# Fitting a nanobody to an EthD domain

The nanobody covers a largely helical surface of an EthD domain-containing protein from Chloroflexota, where nonpolar patches lie among charged and polar side chains.

Target sequence: MQKLVFVLQLRDDMGREEALRYWREAHGPIACKLPGLKKYVQDHATAALEGDLQFGGVAELWFDSREALESALASPEWRATLADVPNFAVLERSWGALVDEVAVV

Starting nanobody: QVQLVESGGGLVQAGGSLRLSCTASGRTFDIFDMAWFRQAPGKEREFLATVNYYDDTTYYMDSVKGRFTISRDKGKNTVYLQMDSLKPEDTAVYYCTANLIEEPGKRYWGQGTQVTVSS

Folding the sequences together gives this model.
């Protein structure tokens, strides 16, 4: 399994609950159309351990292989996913990475 | 390189209705979505509703849900905002916007149209 993680900064001009609802209800279905996507999870941040929340949440996406992930990132579905991000988040303050998922327990 | 032109604004009594139109020209093949914002005097711009060209999904902010309806003409690059049950608090300049699929994070704006709702 190959995993993409994307950390999202929510828009300042939109209520936090409304931005998260958009992410779940409007953005989620768009992202679910990615070719080769096996699992998609949205982590909605609810509380900071200290201070104020520093981000809105994290998207986690799983693919069977690096090749499947890279094919998805080249797809029109990925372009649509990115084009929709500004409707609830600040794309230039959000960022992603390919990760190795290491189960320690 | 998309130009957006709004129309349909004006003066209306509370409880009334208006229909706004926005037509896009230029690189319209690349439009991913069109959306409506508004800005009341002394306030920040407020996102209202969007419709995407990818799967025709619409989304509404809570402030207008149930009163406003966004729609588009599939044969043209035109989006509409039907505004019903208007309140004086809806008085604002209304802006049409577009996002392009190949320029994520860049939003194109129209010049705006004034809506004034009198008591």
């Amino acid at each position: 399994m190959q995993k993409l993680v994307f950390v999202l900064q929510l828009r300042d001009d939109m209520g936090r609950e409304e931005a998260l609802r958009y992410w779940r209800e409007a953005h989620g279905p768009i992202a679910c159309k990615l070719p080769g996507l096996k699992k998609y999870v949205q982590d909605h941040a609810t509380a900071a351990l200290e201070g104020d929340l520093q981000f809105g949440g994290v998207a986690e996406l799983w693919f069977d292989s690096r090749e499947a992930l890279e094919s998805a990132l080249a797809s029109p579905e990925w372009r649509a996913t990115l084009a929709d991000v500004p409707n609830f988040a600040v794309l230039e303050r959000s960022w992603g990475a390919l990760v190795d998922e290491v189960a320690v327990v | 390189q998309v130009q957006l032109v709004e129309s349909g604004g004006g003066l209306v009594q509370a409880g009334g209705s208006l229909r706004l139109s926005c037509t896009a020209s230029g690189r319209t093949f690349d439009i991913f979505d069109m959306a409506w914002f508004r800005q009341a005097p002394g306030k920040e711009r407020e996102f209202l509703a969007t419709v995407n060209y990818y799967d025709d999904t619409t989304y509404y902010m809570d402030s207008v849900k149930g009163r406003f309806t966004i729609s588009r003409d599939k044969g043209k690059n035109t989006v509409y905002l039907q505004m019903d049950s208007l309140k004086p608090e809806d008085t604002a300049v209304y802006y049409c916007t577009a996002n392009l699929i190949e320029e994520p994070g860049k939003r194109y704006w129209g010049q705006g149209t004034q809506v004034t709702v009198s008591s």

All structures and outcomes here are computed predictions, untested by experiment. Residues are numbered sequentially along each chain, without an antibody numbering scheme.

At the start, the binder's CDR1 and CDR3 loops meet the target's helical stretch from R79 to N87. CDR2 covers target residues from R21 to K33, and the framework rests against the target's M14 and E18. Every edit is made in the binder.

## 1. Positions 52 and 107

Carrying N to I at position 52 and R to Q at position 107, the binder is predicted to attach more firmly. In CDR3, R107 hydrogen-bonds to target N87 but sits near the like charge of target R11. Neutral glutamine bonds to both and rests on target P86, plausibly turning repulsion into attraction. Position 52 only grazes target I30 either way, though the edits' effects are not separated. Both are carried forward.

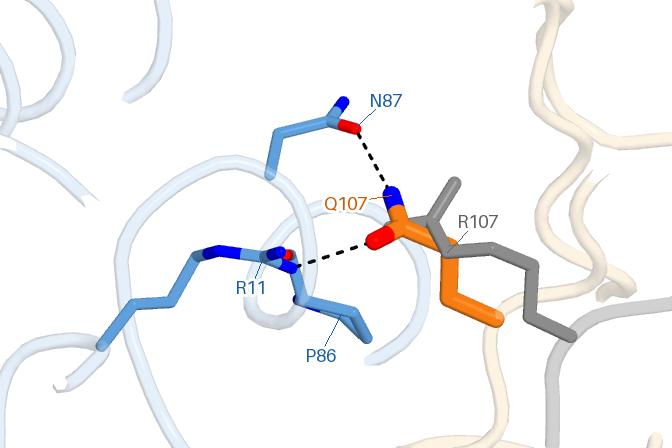
R to Q at position 107, with the old side chain gray, the new one orange, and target R11, P86 and N87 blue. Only one of the repeated predictions is pictured each time, with dashes for its possible hydrogen bonds; the text follows the consensus of the predictions, so the two can differ.

## 2. Positions 101 and 102

With I to W at position 101 and E to Y at position 102, the predicted grip is far looser than before. In the running best, these CDR3 residues meet target R79, I101 closely and E102 faintly. The variant has no reliable pose, so crowding by two large rings, or loss of a complementary charge, is only conjecture.

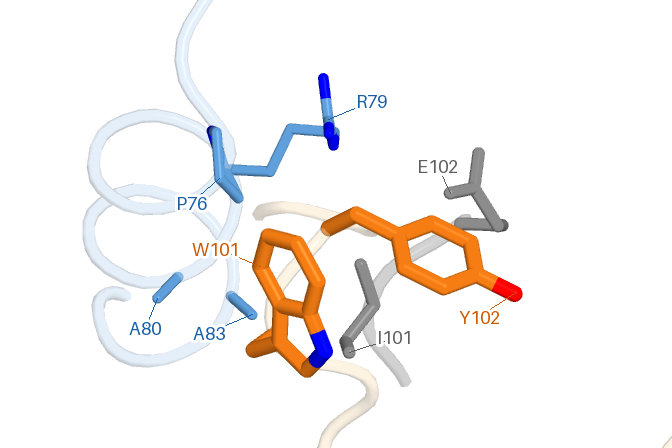
I to W at position 101 and E to Y at position 102, overlaid on the earlier pose beside target R79 and A80.

## 3. Positions 105 and 107

For the variant with G to N at position 105 and Q to F at position 107, computed binding strength shrinks sharply, and no dependable pose emerges. Phenylalanine cannot make glutamine's hydrogen bonds to target R11 and N87. Binder G105 only skims target L82, P86 and L91, but its flexibility may help shape CDR3.

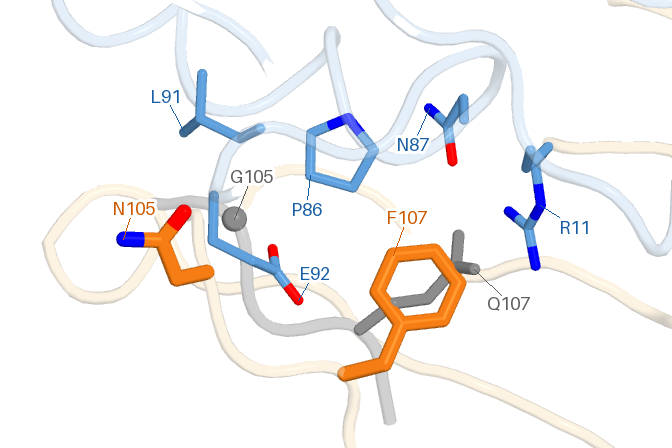
G to N at position 105 and Q to F at position 107, near target R11, P86, N87 and L91.

## 4. Positions 97 and 99

The binder with T to G at position 97 and N to Y at position 99 is a far weaker predicted hit than the running best. In CDR3, T97 hardly reaches target N87, whereas N99 hydrogen-bonds to it and nestles against target A83 and P86. Tyrosine may be too large for that niche, though the variant cannot be placed with confidence.

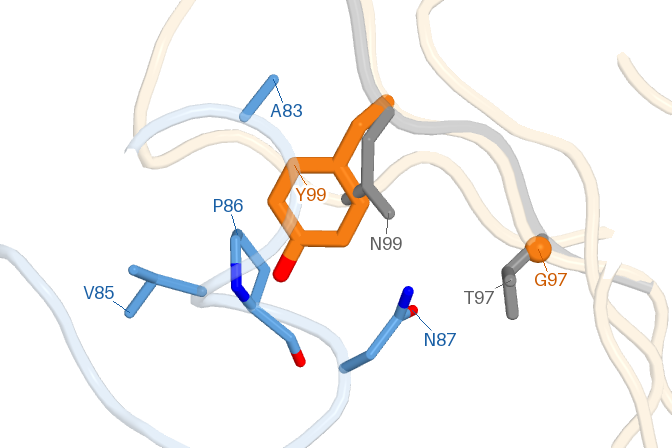
T to G at position 97 and N to Y at position 99, overlaid on the earlier pose beside target A83, P86 and N87.

## 5. Positions 35 and 50

In this binder, A to M at position 35 with T to V at position 50 greatly reduces predicted binding and leaves the pose uncertain. Both original residues, in CDR1 and CDR2 respectively, brush target N87, and T50 also brushes target Y22. Such light contacts do not explain the loss, although methionine may lack room.

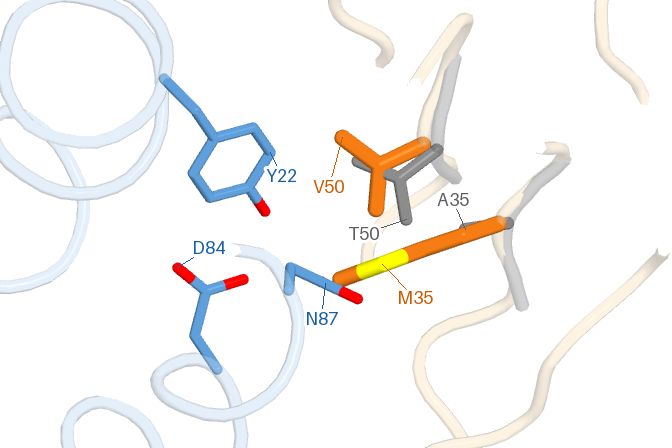
A to M at position 35 and T to V at position 50, overlaid on the earlier pose beside target Y22, D84 and N87.

## 6. Positions 33 and 107

The variant with D to E at position 33 and Q to L at position 107 is set against the running best, and its modelled binding is far inferior, with no trustworthy pose. Binder D33 hydrogen-bonds to target N87 but lies near the acidic target D84, and glutamate keeps that like charge on a longer arm. Leucine cannot supply glutamine's bonds to target R11 and N87. Either edit could be responsible.

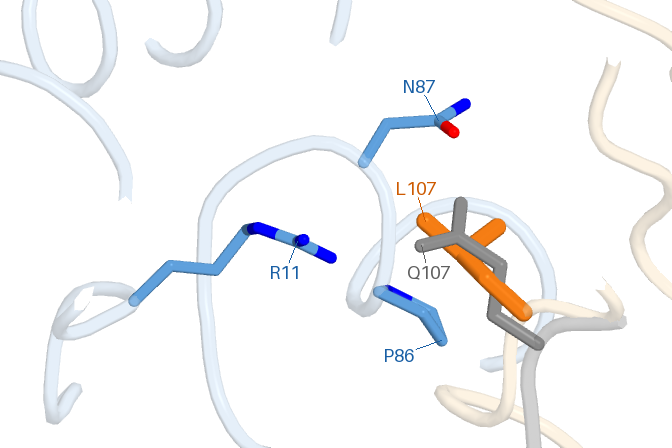
Q to L at position 107, overlaid on the earlier pose beside target R11, P86 and N87.

## 7. Positions 32 and 99

Carrying F to L at position 32 and N to A at position 99, the binder is expected to attach far less firmly. The ring of F32, in CDR1, spans target I30, A80, A83 and D84. Leucine offers less surface, and alanine lacks the amide that bonds to target N87. Without a reliable pose, both explanations remain inferences.

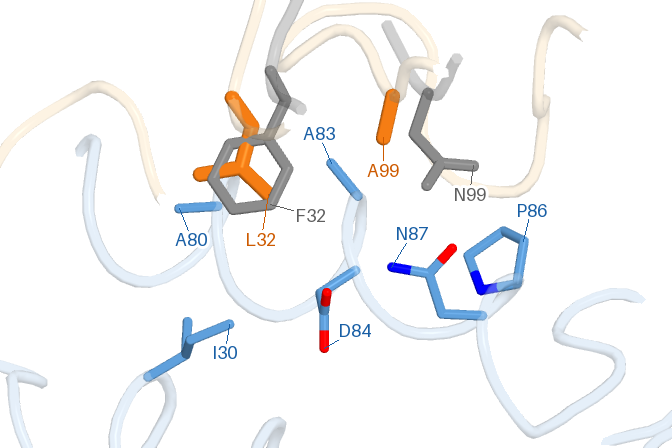
F to L at position 32 and N to A at position 99, among target I30, A80, A83 and N87.

## 8. Positions 59 and 102

With Y to E at position 59 and E to P at position 102, the computed grip is much looser than before, and the pose is unresolved. Y59, in CDR2, lies against target Y22, E25 and A26 and hydrogen-bonds to E25. Glutamate would replace that ring with an acid facing an acid. Position 102 makes little contact, but proline could distort CDR3.

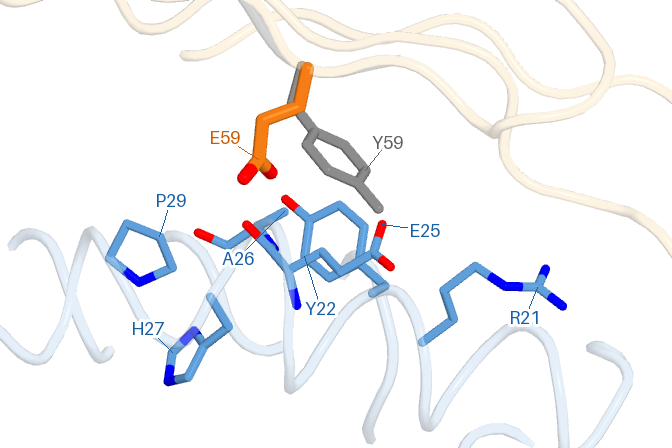
Y to E at position 59, overlaid on the earlier pose beside target Y22, E25 and A26.

## 9. Positions 100 and 104

For the variant with L to F at position 100 and P to A at position 104, predicted binding strength persists at about the same level. Either residue at 100 merely grazes target A83, and alanine retains proline's contact with target L82. These CDR3 contacts appear to tolerate the exchange, and the running best stays unchanged.

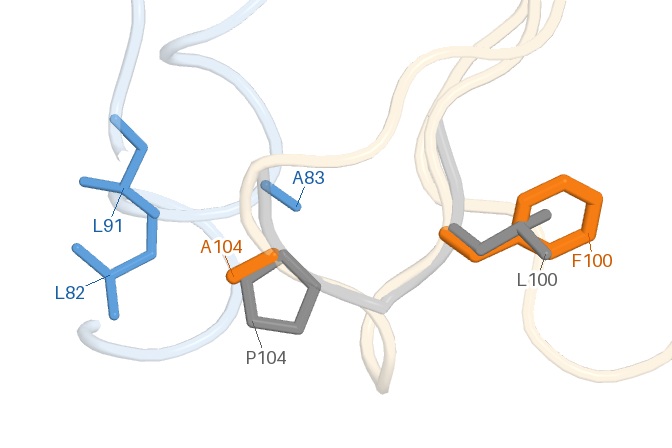
L to F at position 100 and P to A at position 104, beside target L82, A83 and L91.

## 10. Positions 32 and 59

The binder with F to L at position 32 and Y to I at position 59 is a much weaker predicted hit than the running best. Leucine keeps target A80 and A83 but loses I30 and D84. Isoleucine keeps only target A26, giving up Y22 and E25, hydrogen bond included. Nonpolar character alone seems a poor substitute for the reach of these rings.

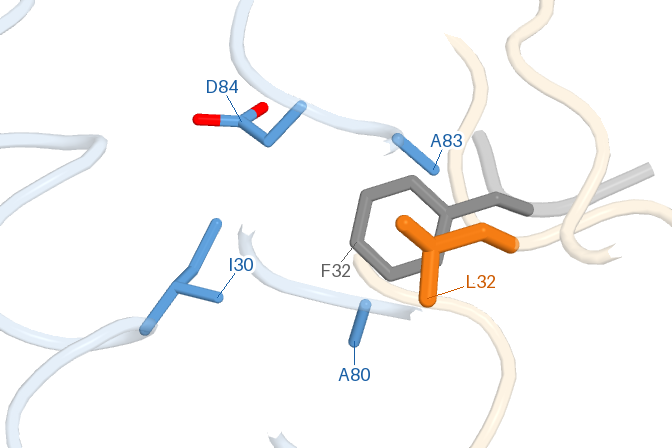
F to L at position 32, with target I30, A80, A83 and D84.

## 11. Positions 99 and 101

In this binder, N to S at position 99 with I to Q at position 101 strongly reduces modelled binding. Serine bonds to the backbone of target A83 but loses asparagine's contacts with P86 and N87. Glutamine keeps target R79, adds A80 and bonds to the backbone of P76. The new hydrogen bonds apparently fail to repay what is lost.

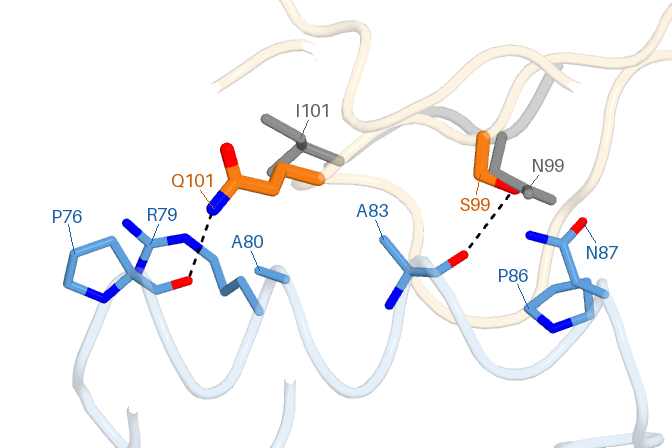
N to S at position 99 and I to Q at position 101, along target P76, R79, A83 and N87.

## 12. Positions 53 and 101

Set against the running best, the variant with Y to L at position 53 and I to L at position 101 shows superior predicted binding. Position 53, in CDR2, has no lasting target contact before or after. L101 adds target A80 to isoleucine's contact with R79, so its different branching may fit the helix better, though an indirect effect from 53 is possible. Both edits are kept.

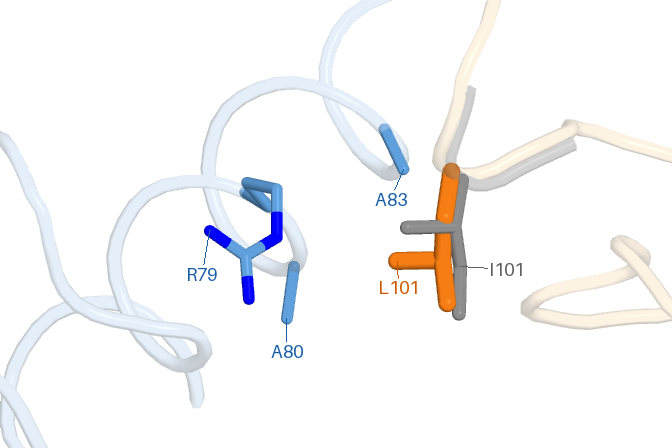
I to L at position 101, against target R79, A80 and A83.

## 13. Positions 97 and 99

Carrying T to S at position 97 and N to D at position 99, the binder is predicted to attach much less firmly. Serine loses a faint contact with target N87. Aspartate keeps target P86 but loses A83 and the bond to N87. It matches asparagine in size, so its charge or its missing hydrogen-bond donor is a likely cause.

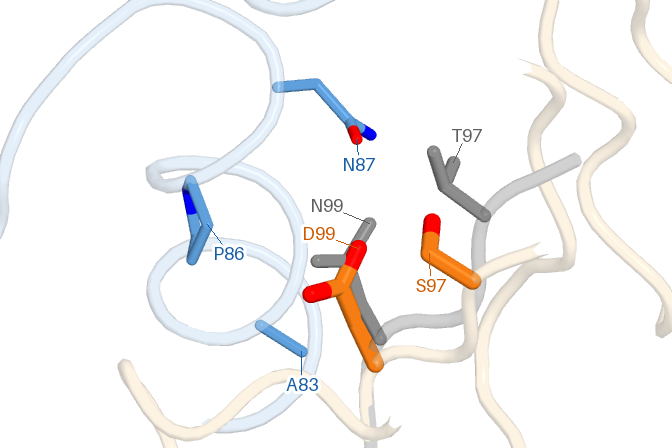
T to S at position 97 and N to D at position 99, near target A83, P86 and N87.

## 14. Positions 59 and 99

With Y to T at position 59 and N to Y at position 99, the modelled grip is far looser than before, and no convincing pose appears. Threonine is probably too short to cover target E25 and A26 as tyrosine does. At 99, a bulky ring again replaces the compact amide that bonds to target N87.

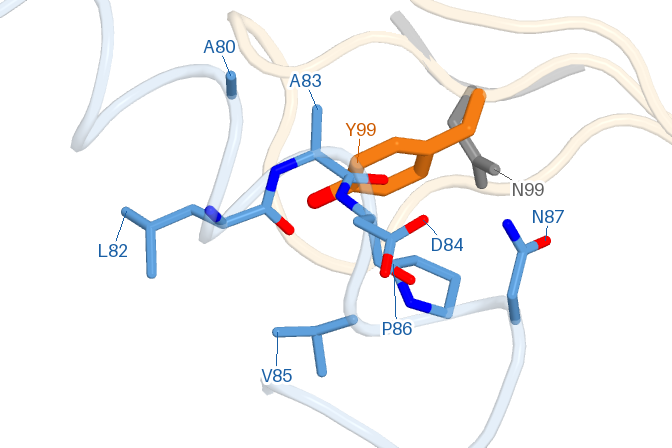
N to Y at position 99, overlaid on the earlier pose beside target A83, P86 and N87.

## 15. Positions 29 and 33

For the variant with F to S at position 29 and D to N at position 33, computed binding strength grows. Neither residue at 29 steadily touches the target. At 33, also in CDR1, asparagine gives up aspartate's bond to target N87 and bonds instead to target D84, probably relieving repulsion between two acids. Nearby, binder N99 gains a bond to the backbone of target A83, while binder F32 loses contact with D84. Both edits enter the running best.

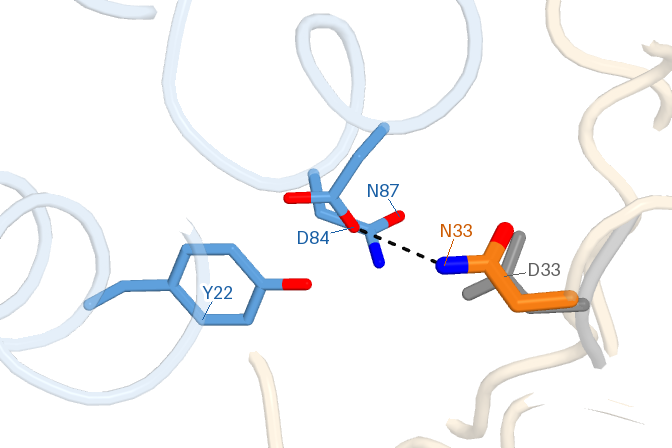
D to N at position 33, with target Y22, D84 and N87.

## 16. Positions 33 and 59

The binder with N to L at position 33 and Y to R at position 59 is a far weaker computed hit than the running best. Leucine presses a nonpolar group against target D84 where a hydrogen bond had been. Arginine touches target A26 and P29 but abandons Y22 and E25. Binder F32 also loses target I30 and framework contacts shift, suggesting a wider disturbance.

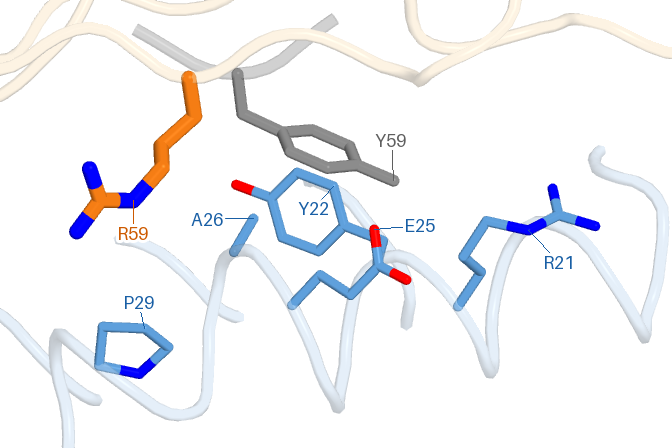
Y to R at position 59, near target Y22, E25, A26 and P29.

## 17. Positions 52 and 54

In this binder, I to N at position 52 with Y to D at position 54 does not appreciably alter predicted binding. Contact with target I30 weakens at 52, and a glancing contact with target K33 disappears at 54, while binder F32 regains target D84. These CDR2 side chains seem to contribute little, unless their effects cancel. Neither edit is kept.

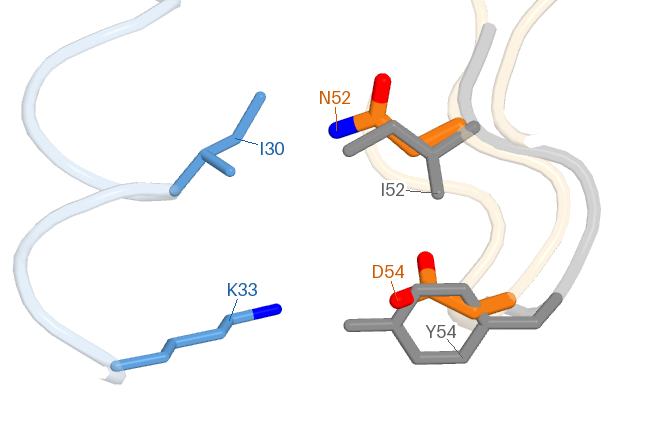
I to N at position 52 and Y to D at position 54, beside target I30 and K33.

## 18. Positions 32 and 99

When the variant with F to V at position 32 and N to L at position 99 is set against the running best, its expected binding is far inferior, with no dependable pose. Valine probably cannot bridge target I30, A80 and A83 as the ring does. Leucine approximates asparagine's size but lacks its polar groups for bonding to target N87 and the A83 backbone.

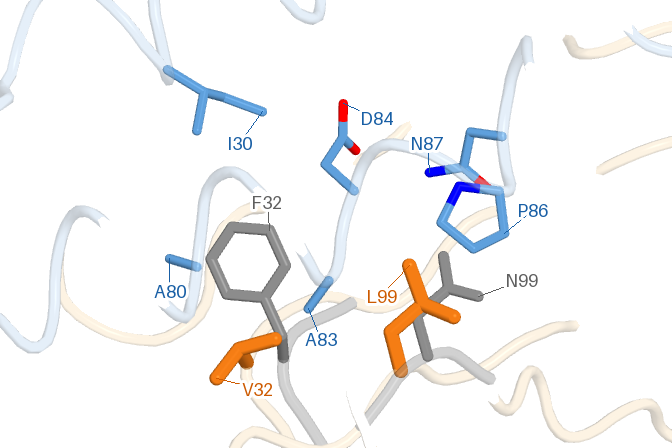
F to V at position 32 and N to L at position 99, among target I30, A80, A83 and N87.

## 19. Positions 33 and 104

Carrying N to S at position 33 and P to R at position 104, the binder is predicted to attach less firmly. Serine, perhaps too short, loses the bond to target D84. Arginine keeps target L82 and adds L91, but binder F32 slips from target I30, and binder N99 from target A83 and P86. Gains at the rim apparently do not offset these central losses.

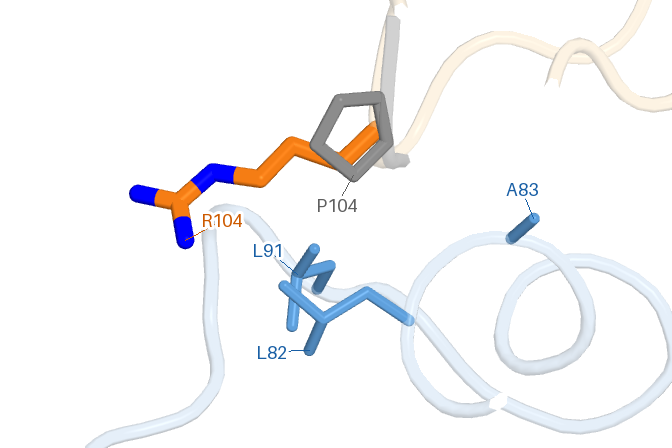
P to R at position 104, beside target L82, A83 and L91.

## What the target asks of a binder

The best design overall is variant 15, which also carries the edits of variants 1 and 12. It is predicted to bind far better than the start, with a confidently modelled interface.

Final sequence: QVQLVESGGGLVQAGGSLRLSCTASGRTSDIFNMAWFRQAPGKEREFLATVILYDDTTYYMDSVKGRFTISRDKGKNTVYLQMDSLKPEDTAVYYCTANLLEEPGKQYWGQGTQVTVSS

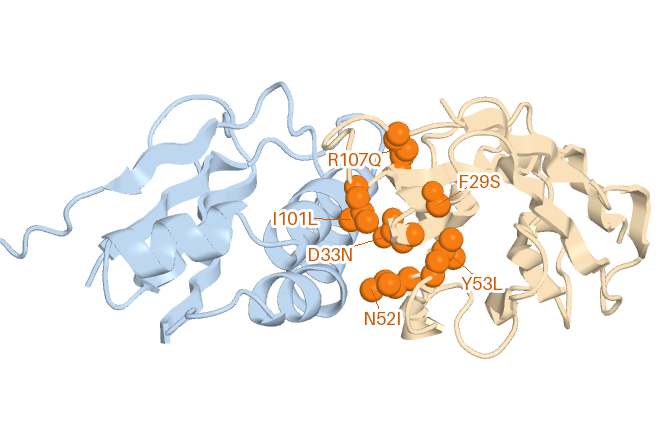
The final complex, with the target pale blue, the binder pale orange, and side chains that differ from the start as orange spheres.

The predictions favor neutral amides at three binder positions: N33 facing target D84, N99 fitted against target A83, P86 and N87, and Q107 bridging target R11 and N87. They also favor two aromatic rings, F32 across target I30, A80 and A83, and Y59 over target Y22, E25 and A26. Leucine at 101 appears to suit target R79 and A80, while binder positions 52, 54, 100 and 104 tolerate some change. Because edits come in pairs, each assignment is an inference.

The same predictions argue against like charges beside target R11, E25 or D84, against replacing either ring with a nonaromatic side chain, and against making the amides nonpolar. Position 99 looks especially exacting, since every variant that replaces its asparagine is predicted to bind far more weakly.